Designing a small binder for an oncomodulin-1-like protein

How does a protein hold on to a surface with so few large side chains? The site on our target, an oncomodulin-1-like protein from Elasmobranchii (the sharks and rays), is rich in alanine and flanked by loops that mix greasy and polar groups. Any polar atom a binder covers there gives up its water and needs a new partner.

The target sequence, possibly one domain of a larger protein, is: MQVLLATALDSVDHERITMKITDFLAAGDVAAALAECKDPGSFQLKKFCKTSGLAKKSVKEIEQIFAILDDNKSGFIEKSELRSFLQYFVPQARKLSDSEMDSFVSAGDADGDGKINLSEFQNLLTT

Our 84-residue helical binder starts as: PSEEERRRRRRRFLRLFSVQAYYILLEGEAENKEERLDRLGEEYLREGSEEARRLLRRAVELFRRAIRTGDERYAREAERLLAQ

Predicted starting complex, target first:
């Protein structure tokens, strides 16, 4: 707990103000979405997006969220970046299982390259 | 940093607390919810500005009441308080 909190605070305290995913969402909605998928293997992207409010974000907001998740700025969300997906909402959240990461990529990866680009990501959140 | 920027940083800091406190409340049959809430509160109080600490103390009490009574209205009040 303390190490993760200190790291998050250091990022805010030592960098310019940057957007976080939670800036777009209500605290109670985020907490409810996390509670619904607390058990390993129980994460379902569409349900998470609906409960958290991500499914209702504008195209521009989704682009900003994609930029936050695209940690290495490759233009893609790679499978390895998905392991920490829930931790972008709360640092203490669990990591996704391998099967959950596979399902996430499989749902968004229309061209079969094992990655999710912005267009695929927008389609995932809005369908 | 400007006063507006300082306010935005404070709101973000307190919002992260709100999500975590709300998550503790919403966990199913988890025991020691109040102890976990108090530990979370202590961590944020250690790092917060004077203004953030004043709001945090009130918010921790409201979340504690929500846990004890099962009345989520206290948690919604805490969220509104911290969003100011």
């Amino acid at each position: 707990m303390q190490v993760l909190l200190a790291t998050a605070l250091d990022s805010v305290d030592h960098e310019r103000i940057t957007m976080k995913i939670t800036d777009f969402l209500a605290a109670g909605d985020v907490a409810a979405a996390l509670a619904e998928c607390k058990d390993p293997g129980s994460f379902q992207l569409k349900k998470f997006c609906k409960t958290s409010g991500l499914a209702k974000k504008s195209v521009k907001e989704i682009e900003q969220i994609f930029a936050i998740l695209d940690d290495n700025k490759s233009g893609f969300i790679e499978k390895s970046e998905l392991r920490s997906f829930l931790q972008y909402f709360v640092p203490q959240a669990r990591k996704l299982s391998d099967s959950e990461m596979d399902s996430f990529v499989s749902a968004g990866d229309a061209d079969g390259d094992g990655k999710i680009n912005l267009s695929e990501f927008q389609n995932l959140l809005t369908t | 940093p400007s006063e507006e920027e300082r306010r935005r940083r404070r709101r973000r800091f307190l919002r992260l607390f709100s999500v975590q406190a709300y998550y503790i409340l919403l966990e199913g049959e988890a025991e020691n919810k109040e102890e976990r809430l108090d530990r979370l509160g202590e961590e944020y109080l250690r790092e917060g500005s004077e203004e953030a600490r004043r709001l945090l103390r009130r918010a921790v009490e409201l979340f504690r009441r929500a846990i004890r009574t099962g009345d989520e209205r206290y948690a919604r009040e805490a969220e509104r308080l911290l969003a100011q």

All structures and binding outcomes here are computed, and none has been tested by experiment. Each mutant is compared with the parent sequence, the best design up to that point. Substitutions are always in the binder, and all lie in its first helix unless noted.

Problem: Phe13 has no lasting contact with the target, and Leu16 only grazes target Phe89. Would Phe13 to Tyr with Leu16 to Gln tighten or loosen the grip?

Solution: Tighten it greatly, the prediction says, and this mutant becomes the parent sequence. The binder repositions, with Tyr13 against target Arg16 and Gln16 against target Lys20. Polar side chains probably suit this charged loop, though the two share the credit.

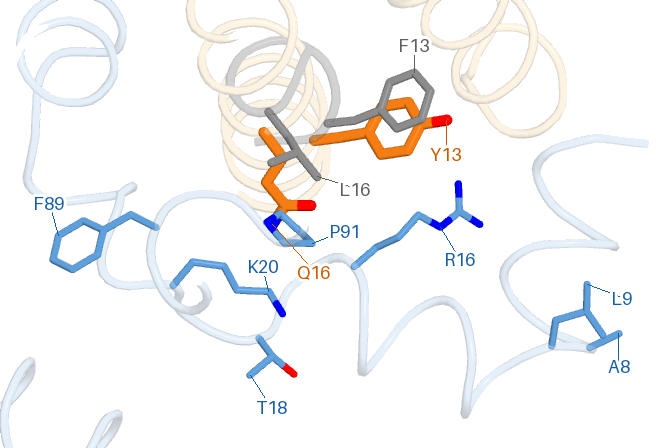
Phe13 to Tyr and Leu16 to Gln near target Arg16, Lys20 and Phe89, with old side chains gray, new ones orange and target residues blue. Here and below, any dashes link polar atoms that lie close in one sampled model; a bond that most other predictions lack is treated as absent in the text.

Problem: Tyr22 lies across target Ala27, Gly28 and Ala31. If Tyr22 to Leu were made, would binding suffer?

Solution: Yes, predicted binding suffers. Leu22 reaches only Ala27 of the three, and the binder shifts. A flat ring likely covers this shallow patch better than a branched chain.

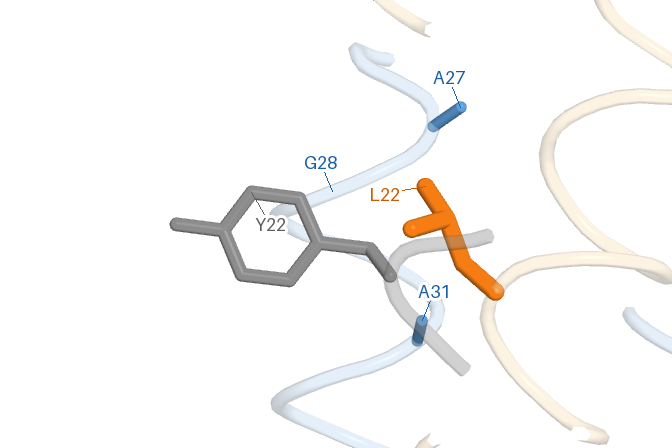
Tyr22 to Leu beside target Ala27, Gly28 and Ala31.

Problem: Arg12 forms a salt bridge with target Asp23 and a hydrogen bond to the target's Ile17 backbone, while Tyr23 rests on target Leu34 and Val90. What's the verdict on Arg12 to Asp with Tyr23 to Val?

Solution: Very unfavourable, with no reliable complex predicted. Aspartate would face another negative charge and valine has little reach, so either could be responsible.

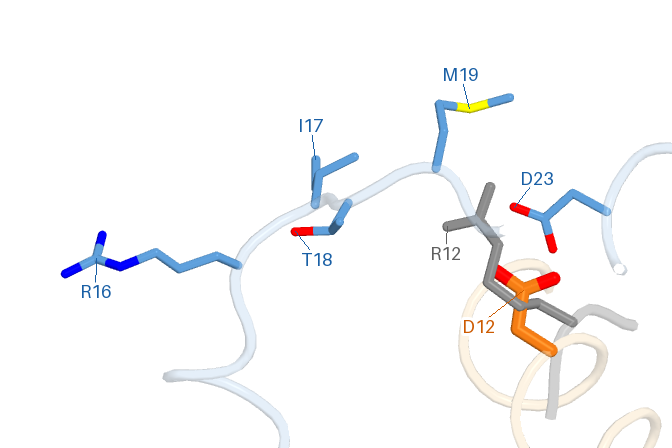
Arg12 to Asp near target Ile17, Met19 and Asp23.

Problem: Gln16 meets target Lys20, while Gln20 touches target Pro91 and hydrogen-bonds to target Gln92. Is Gln16 to Lys with Gln20 to Leu a favourable change?

Solution: No, it is predicted to be strongly unfavourable, leaving the binder's placement uncertain. Lys16 may repel the target's lysine, and leucine's side chain cannot hydrogen-bond.

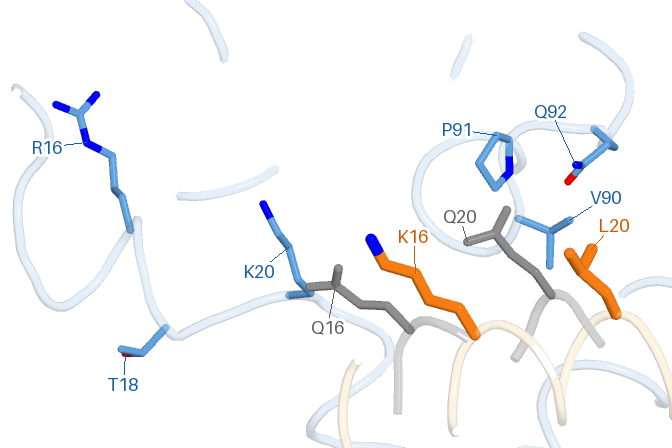
Gln16 to Lys and Gln20 to Leu near target Lys20, Pro91 and Gln92.

Problem: Val19 sits against target Thr22, Ala27 and Val30, and Tyr22 covers target Ala27, Gly28 and Ala31. Would Val19 to Glu with Tyr22 to Leu strengthen or weaken the hold?

Solution: Weaken it sharply in the prediction, and no dependable arrangement emerges. Leu22 alone did less harm, which suggests an extra cost for placing a charge in this mostly nonpolar spot.

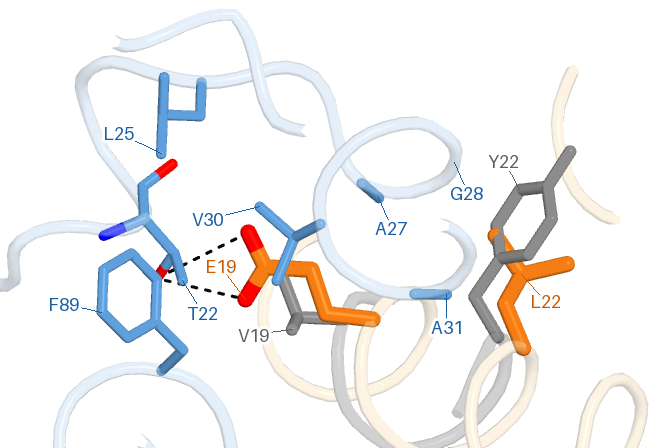
Val19 to Glu and Tyr22 to Leu near target Ala27, Val30 and Ala31.

Problem: Tyr13 leans on target Arg16, and Gln20 meets target Pro91 and Gln92. Would binding suffer from Tyr13 to Met with Gln20 to Arg?

Solution: Yes, it is expected to. Met13 finds no lasting partner, and Arg20 keeps the hydrogen bond to target Gln92 but leaves Pro91. Either loss could matter.

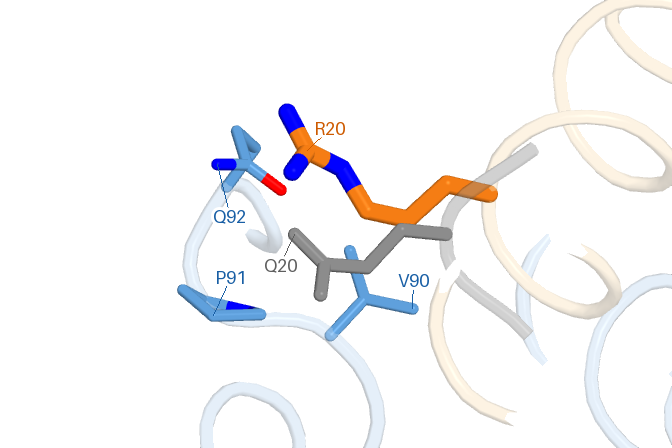
Gln20 to Arg beside target Val90, Pro91 and Gln92.

Problem: Leu26 covers target Ala31 and Ala32, and Glu79, in the fourth helix, hydrogen-bonds to the target's Ala27 backbone. What's the verdict on Leu26 to Met with Glu79 to Arg?

Solution: Very unfavourable, as the modelling cannot place the binder with confidence. Glutamate presumably accepts a bond from a backbone NH, which arginine's side chain cannot do, though methionine may also fit poorly.

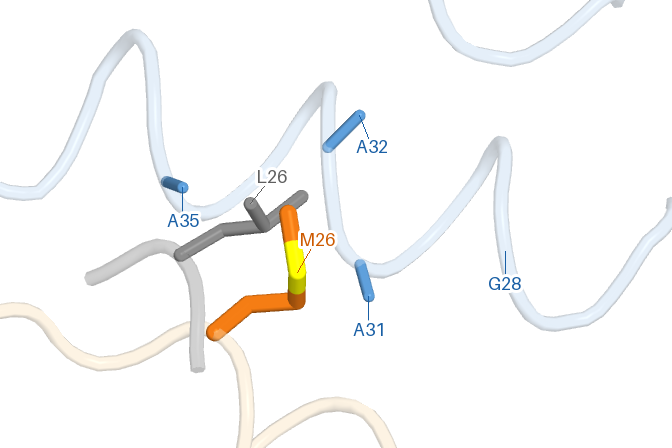
Leu26 to Met near target Ala31, Ala32 and Ala35.

Problem: Arg12 touches target Ile17, Met19 and Asp23, and Leu26 touches target Ala31 and Ala32. Does Arg12 to Tyr with Leu26 to Ile favour binding?

Solution: No, predicted binding is far worse, with no convincing complex. Tyrosine cannot form the salt bridge, and isoleucine's branch near the backbone may fit badly. The two effects can't be separated.

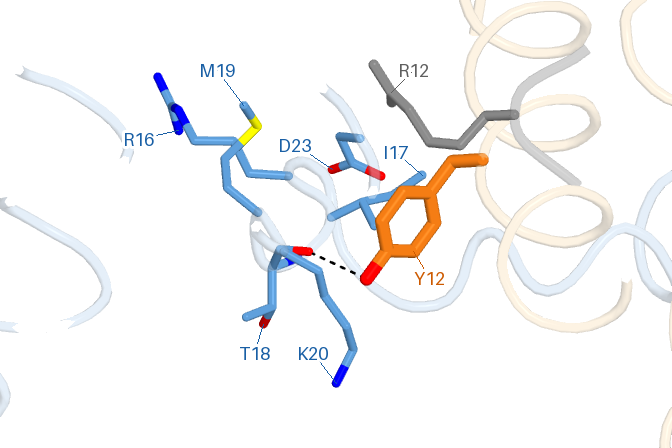
Arg12 to Tyr near target Ile17, Met19 and Asp23.

Problem: Tyr23 lies against target Leu34 and Val90. Would Tyr23 to Met tighten or loosen the grip?

Solution: Loosen it, by prediction. Met23 touches target Ala31 and Leu34 but gives up Val90, and the binder moves. The broad ring seems better at spanning the target's helix and neighbouring loop.

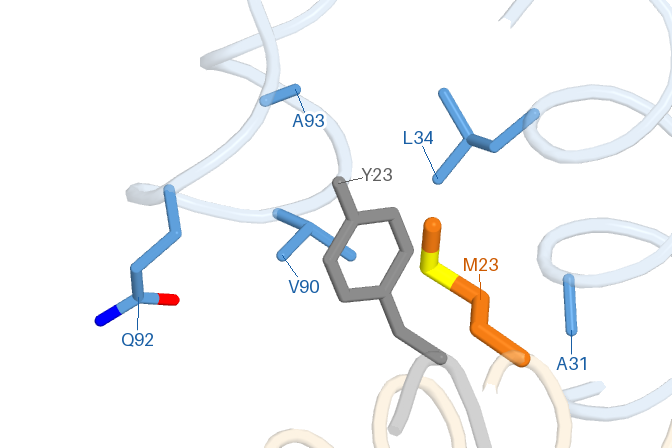
Tyr23 to Met among target Ala31, Leu34 and Val90.

Problem: Arg9 touches target Ile17, and Val19 touches target Thr22, Ala27 and Val30. If Arg9 to Tyr and Val19 to Trp were made, would binding suffer?

Solution: Yes, modelled binding weakens. Tyr9 moves to target Leu5 and Ala8, and Trp19 adds target Ala26. But the binder shifts, breaking hydrogen bonds from its Arg15 to target Leu25 and its Gln20 to target Gln92. Tryptophan's bulk may displace the helix.

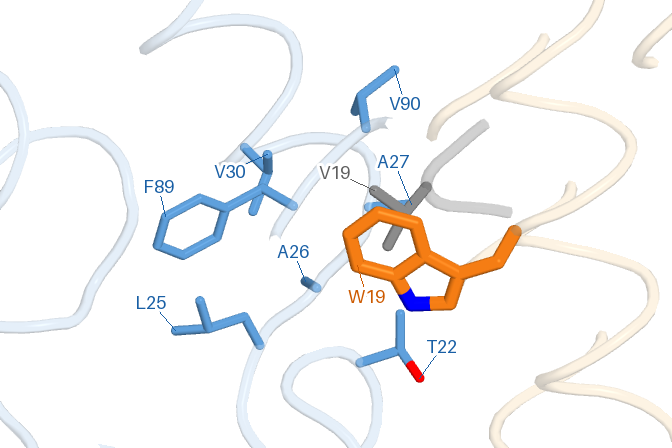
Val19 to Trp near target Thr22, Ala26, Ala27 and Val30.

Problem: Arg12 pairs with target Asp23, and Glu79 bonds to the target's Ala27 backbone. What's the verdict on Arg12 to Met with Glu79 to Gln?

Solution: Unfavourable, with weaker predicted binding. Met12 keeps arginine's neighbours but loses its salt bridge and hydrogen bond, while Gln79 bonds to the target's Gly28 backbone instead. Shape alone apparently can't replace the two charges.

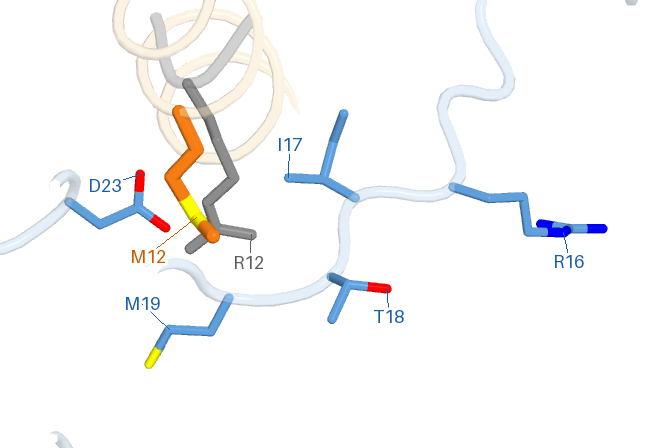
Arg12 to Met near target Ile17, Met19 and Asp23.

Problem: Tyr13 rests against target Arg16. Is Tyr13 to Asp a favourable change?

Solution: No, the prediction is unfavourable. Asp13 makes no lasting contact despite its complementary charge, perhaps because it is too short. The binder's Arg15 gains a salt bridge to target Asp23 but loses its bond to the target's Leu25 backbone.

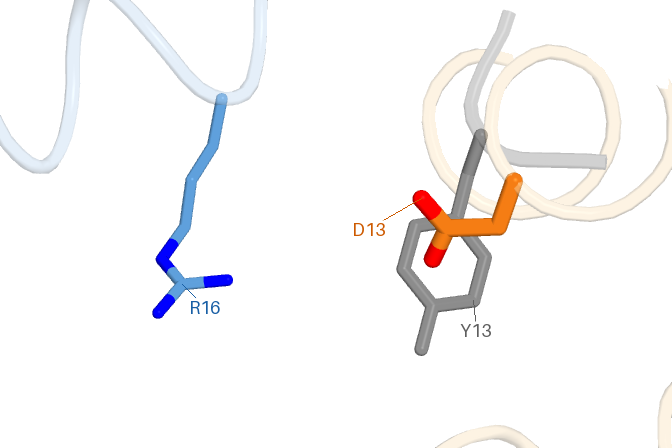
Tyr13 to Asp near target Arg16.

Problem: Tyr23 bridges target Leu34 and Val90. Would Tyr23 to Lys strengthen or weaken the hold?

Solution: Weaken it greatly, with no trustworthy complex predicted. Methionine cost less here, so this greasy patch probably penalizes a charge on top of the missing ring.

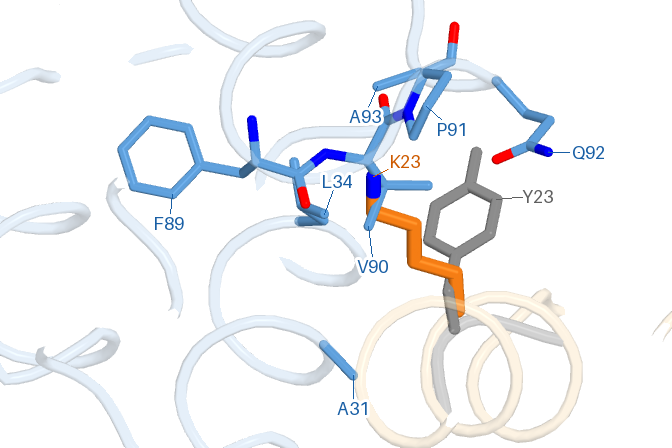
Tyr23 to Lys, laid onto the parent sequence's pose, near target Leu34 and Val90.

Problem: Arg15 touches target Asp23 and hydrogen-bonds to the target's Leu25 backbone. Would binding suffer from Arg15 to Met?

Solution: Yes, computed binding suffers. Met15 settles against target Thr22, Ala26 and Ala27, but cannot donate a hydrogen bond. The backbone here seems to need a polar partner.

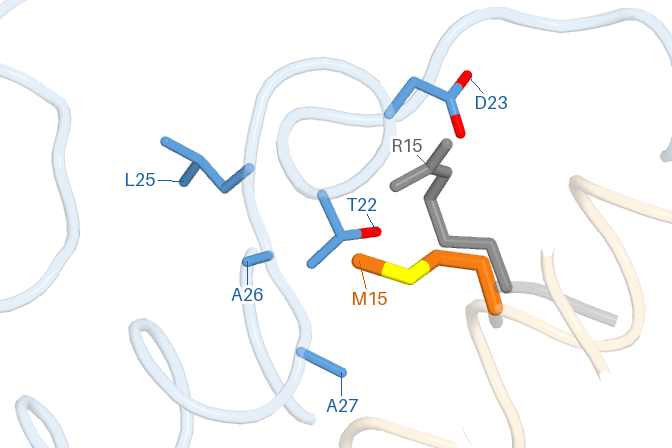
Arg15 to Met near target Thr22, Asp23, Leu25 and Ala27.

Problem: Ser18 just brushes target Ala27, and Val19 presses on target Thr22, Ala27 and Val30. What's the verdict on Ser18 to Ala with Val19 to Ala?

Solution: Favourable: predicted binding improves, and both substitutions enter the parent sequence. The alanines touch the target only lightly, but the binder's Gln20 and Tyr23 gain contact with target Gln92, and Glu79 adds a bond to the target's Gly28 backbone. Less bulk may let the helix seat better, and alanine also favours helices. Neither substitution is tested alone.

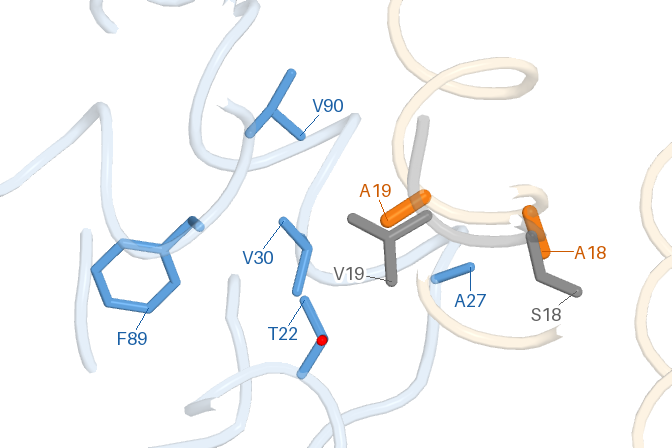
Ser18 to Ala and Val19 to Ala near target Thr22, Ala27 and Val30.

Problem: Arg6 has no stable target contact, while Glu79 hydrogen-bonds to the backbone of target Ala27 and Gly28. Is Arg6 to Lys with Glu79 to Met favourable?

Solution: No, it is predicted to be highly unfavourable. Lys6 stays clear of the target, Met79 merely touches target Ala27, and the binder shifts. The lost backbone bonds are the likelier cause.

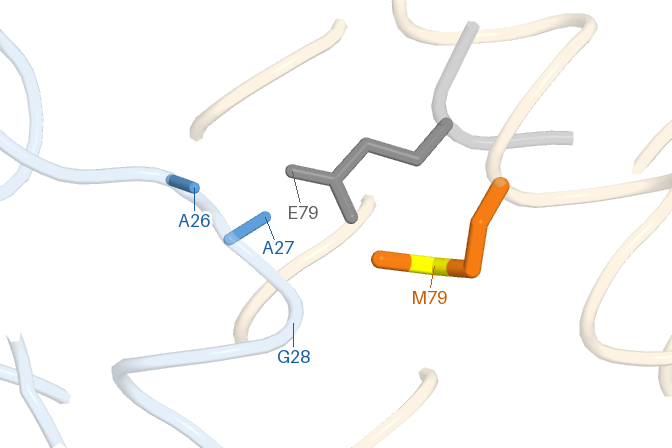
Glu79 to Met beside target Ala26, Ala27 and Gly28.

Problem: Gln20 touches target Pro91 and hydrogen-bonds to target Gln92. Would Gln20 to Glu tighten or loosen the grip?

Solution: Tighten it, in the prediction, so Glu20 joins the parent sequence. It keeps both partners and adds target Val90. Elsewhere, the binder's Gln16 gains hydrogen bonds to target Thr22 and the Phe89 backbone, and Arg15 gains one to the target's Asp23 backbone. A stronger acceptor of the same size may settle the whole helix.

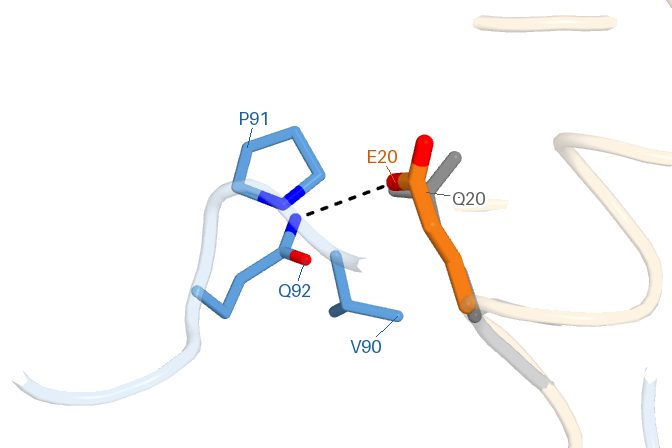
Gln20 to Glu beside target Val90, Pro91 and Gln92.

Problem: Tyr22 covers target Ala27, Gly28 and Ala31, while Glu47, in the second helix, has no lasting target contact. If Tyr22 to Phe and Glu47 to Gly were made, would binding suffer?

Solution: Yes, predicted binding declines. Phe22 covers the same residues and Gly47 stays away from the target, yet the binder's Arg15 and Glu79 lose their backbone bonds to target Asp23 and Gly28, respectively. Direct contacts don't explain this. The missing hydroxyl could matter, or glycine could loosen its helix.

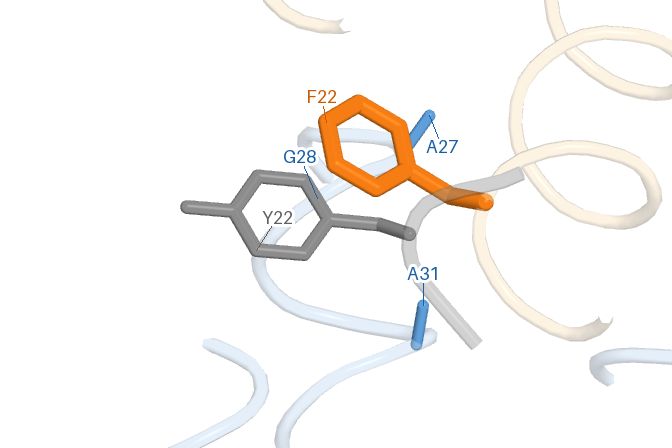
Tyr22 to Phe beside target Ala27, Gly28 and Ala31.

The best design carries Phe13 to Tyr, Leu16 to Gln, Ser18 to Ala, Val19 to Ala and Gln20 to Glu. Its interface is modelled with confidence, and it is predicted to bind far better than the starting design.

Its sequence is: PSEEERRRRRRRYLRQFAAEAYYILLEGEAENKEERLDRLGEEYLREGSEEARRLLRRAVELFRRAIRTGDERYAREAERLLAQ

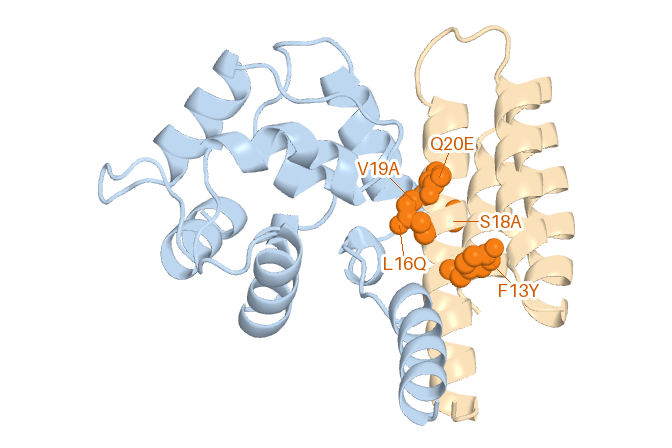
The final complex, with the target pale blue, the binder pale orange and side chains that differ from the start as orange spheres.

So what does this target want? The predictions favour hydrogen-bonding side chains that engage its backbone and loops. On the binder, that means Arg12 for target Asp23 and Ile17, Arg15 for the backbone from target Thr22 to Leu25, Gln16 for target Thr22 and Phe89, Glu20 for target Gln92, and Glu79 for target Ala27 and Gly28. Tyrosine is preferred at binder position 13, although its contact is not a lasting one in the final model.

Over the nonpolar surface, the predictions favour broad rings at binder positions 22 and 23, leucine at 26, and small alanines at 18 and 19. The evidence is clearest at 13, 15, 20, 22 and 23, where single substitutions are tested. The predictions argue against charge at 19 or 23, great bulk at 19, reversing the charge at 12 or 79, and trading backbone hydrogen bonds for greasy contact.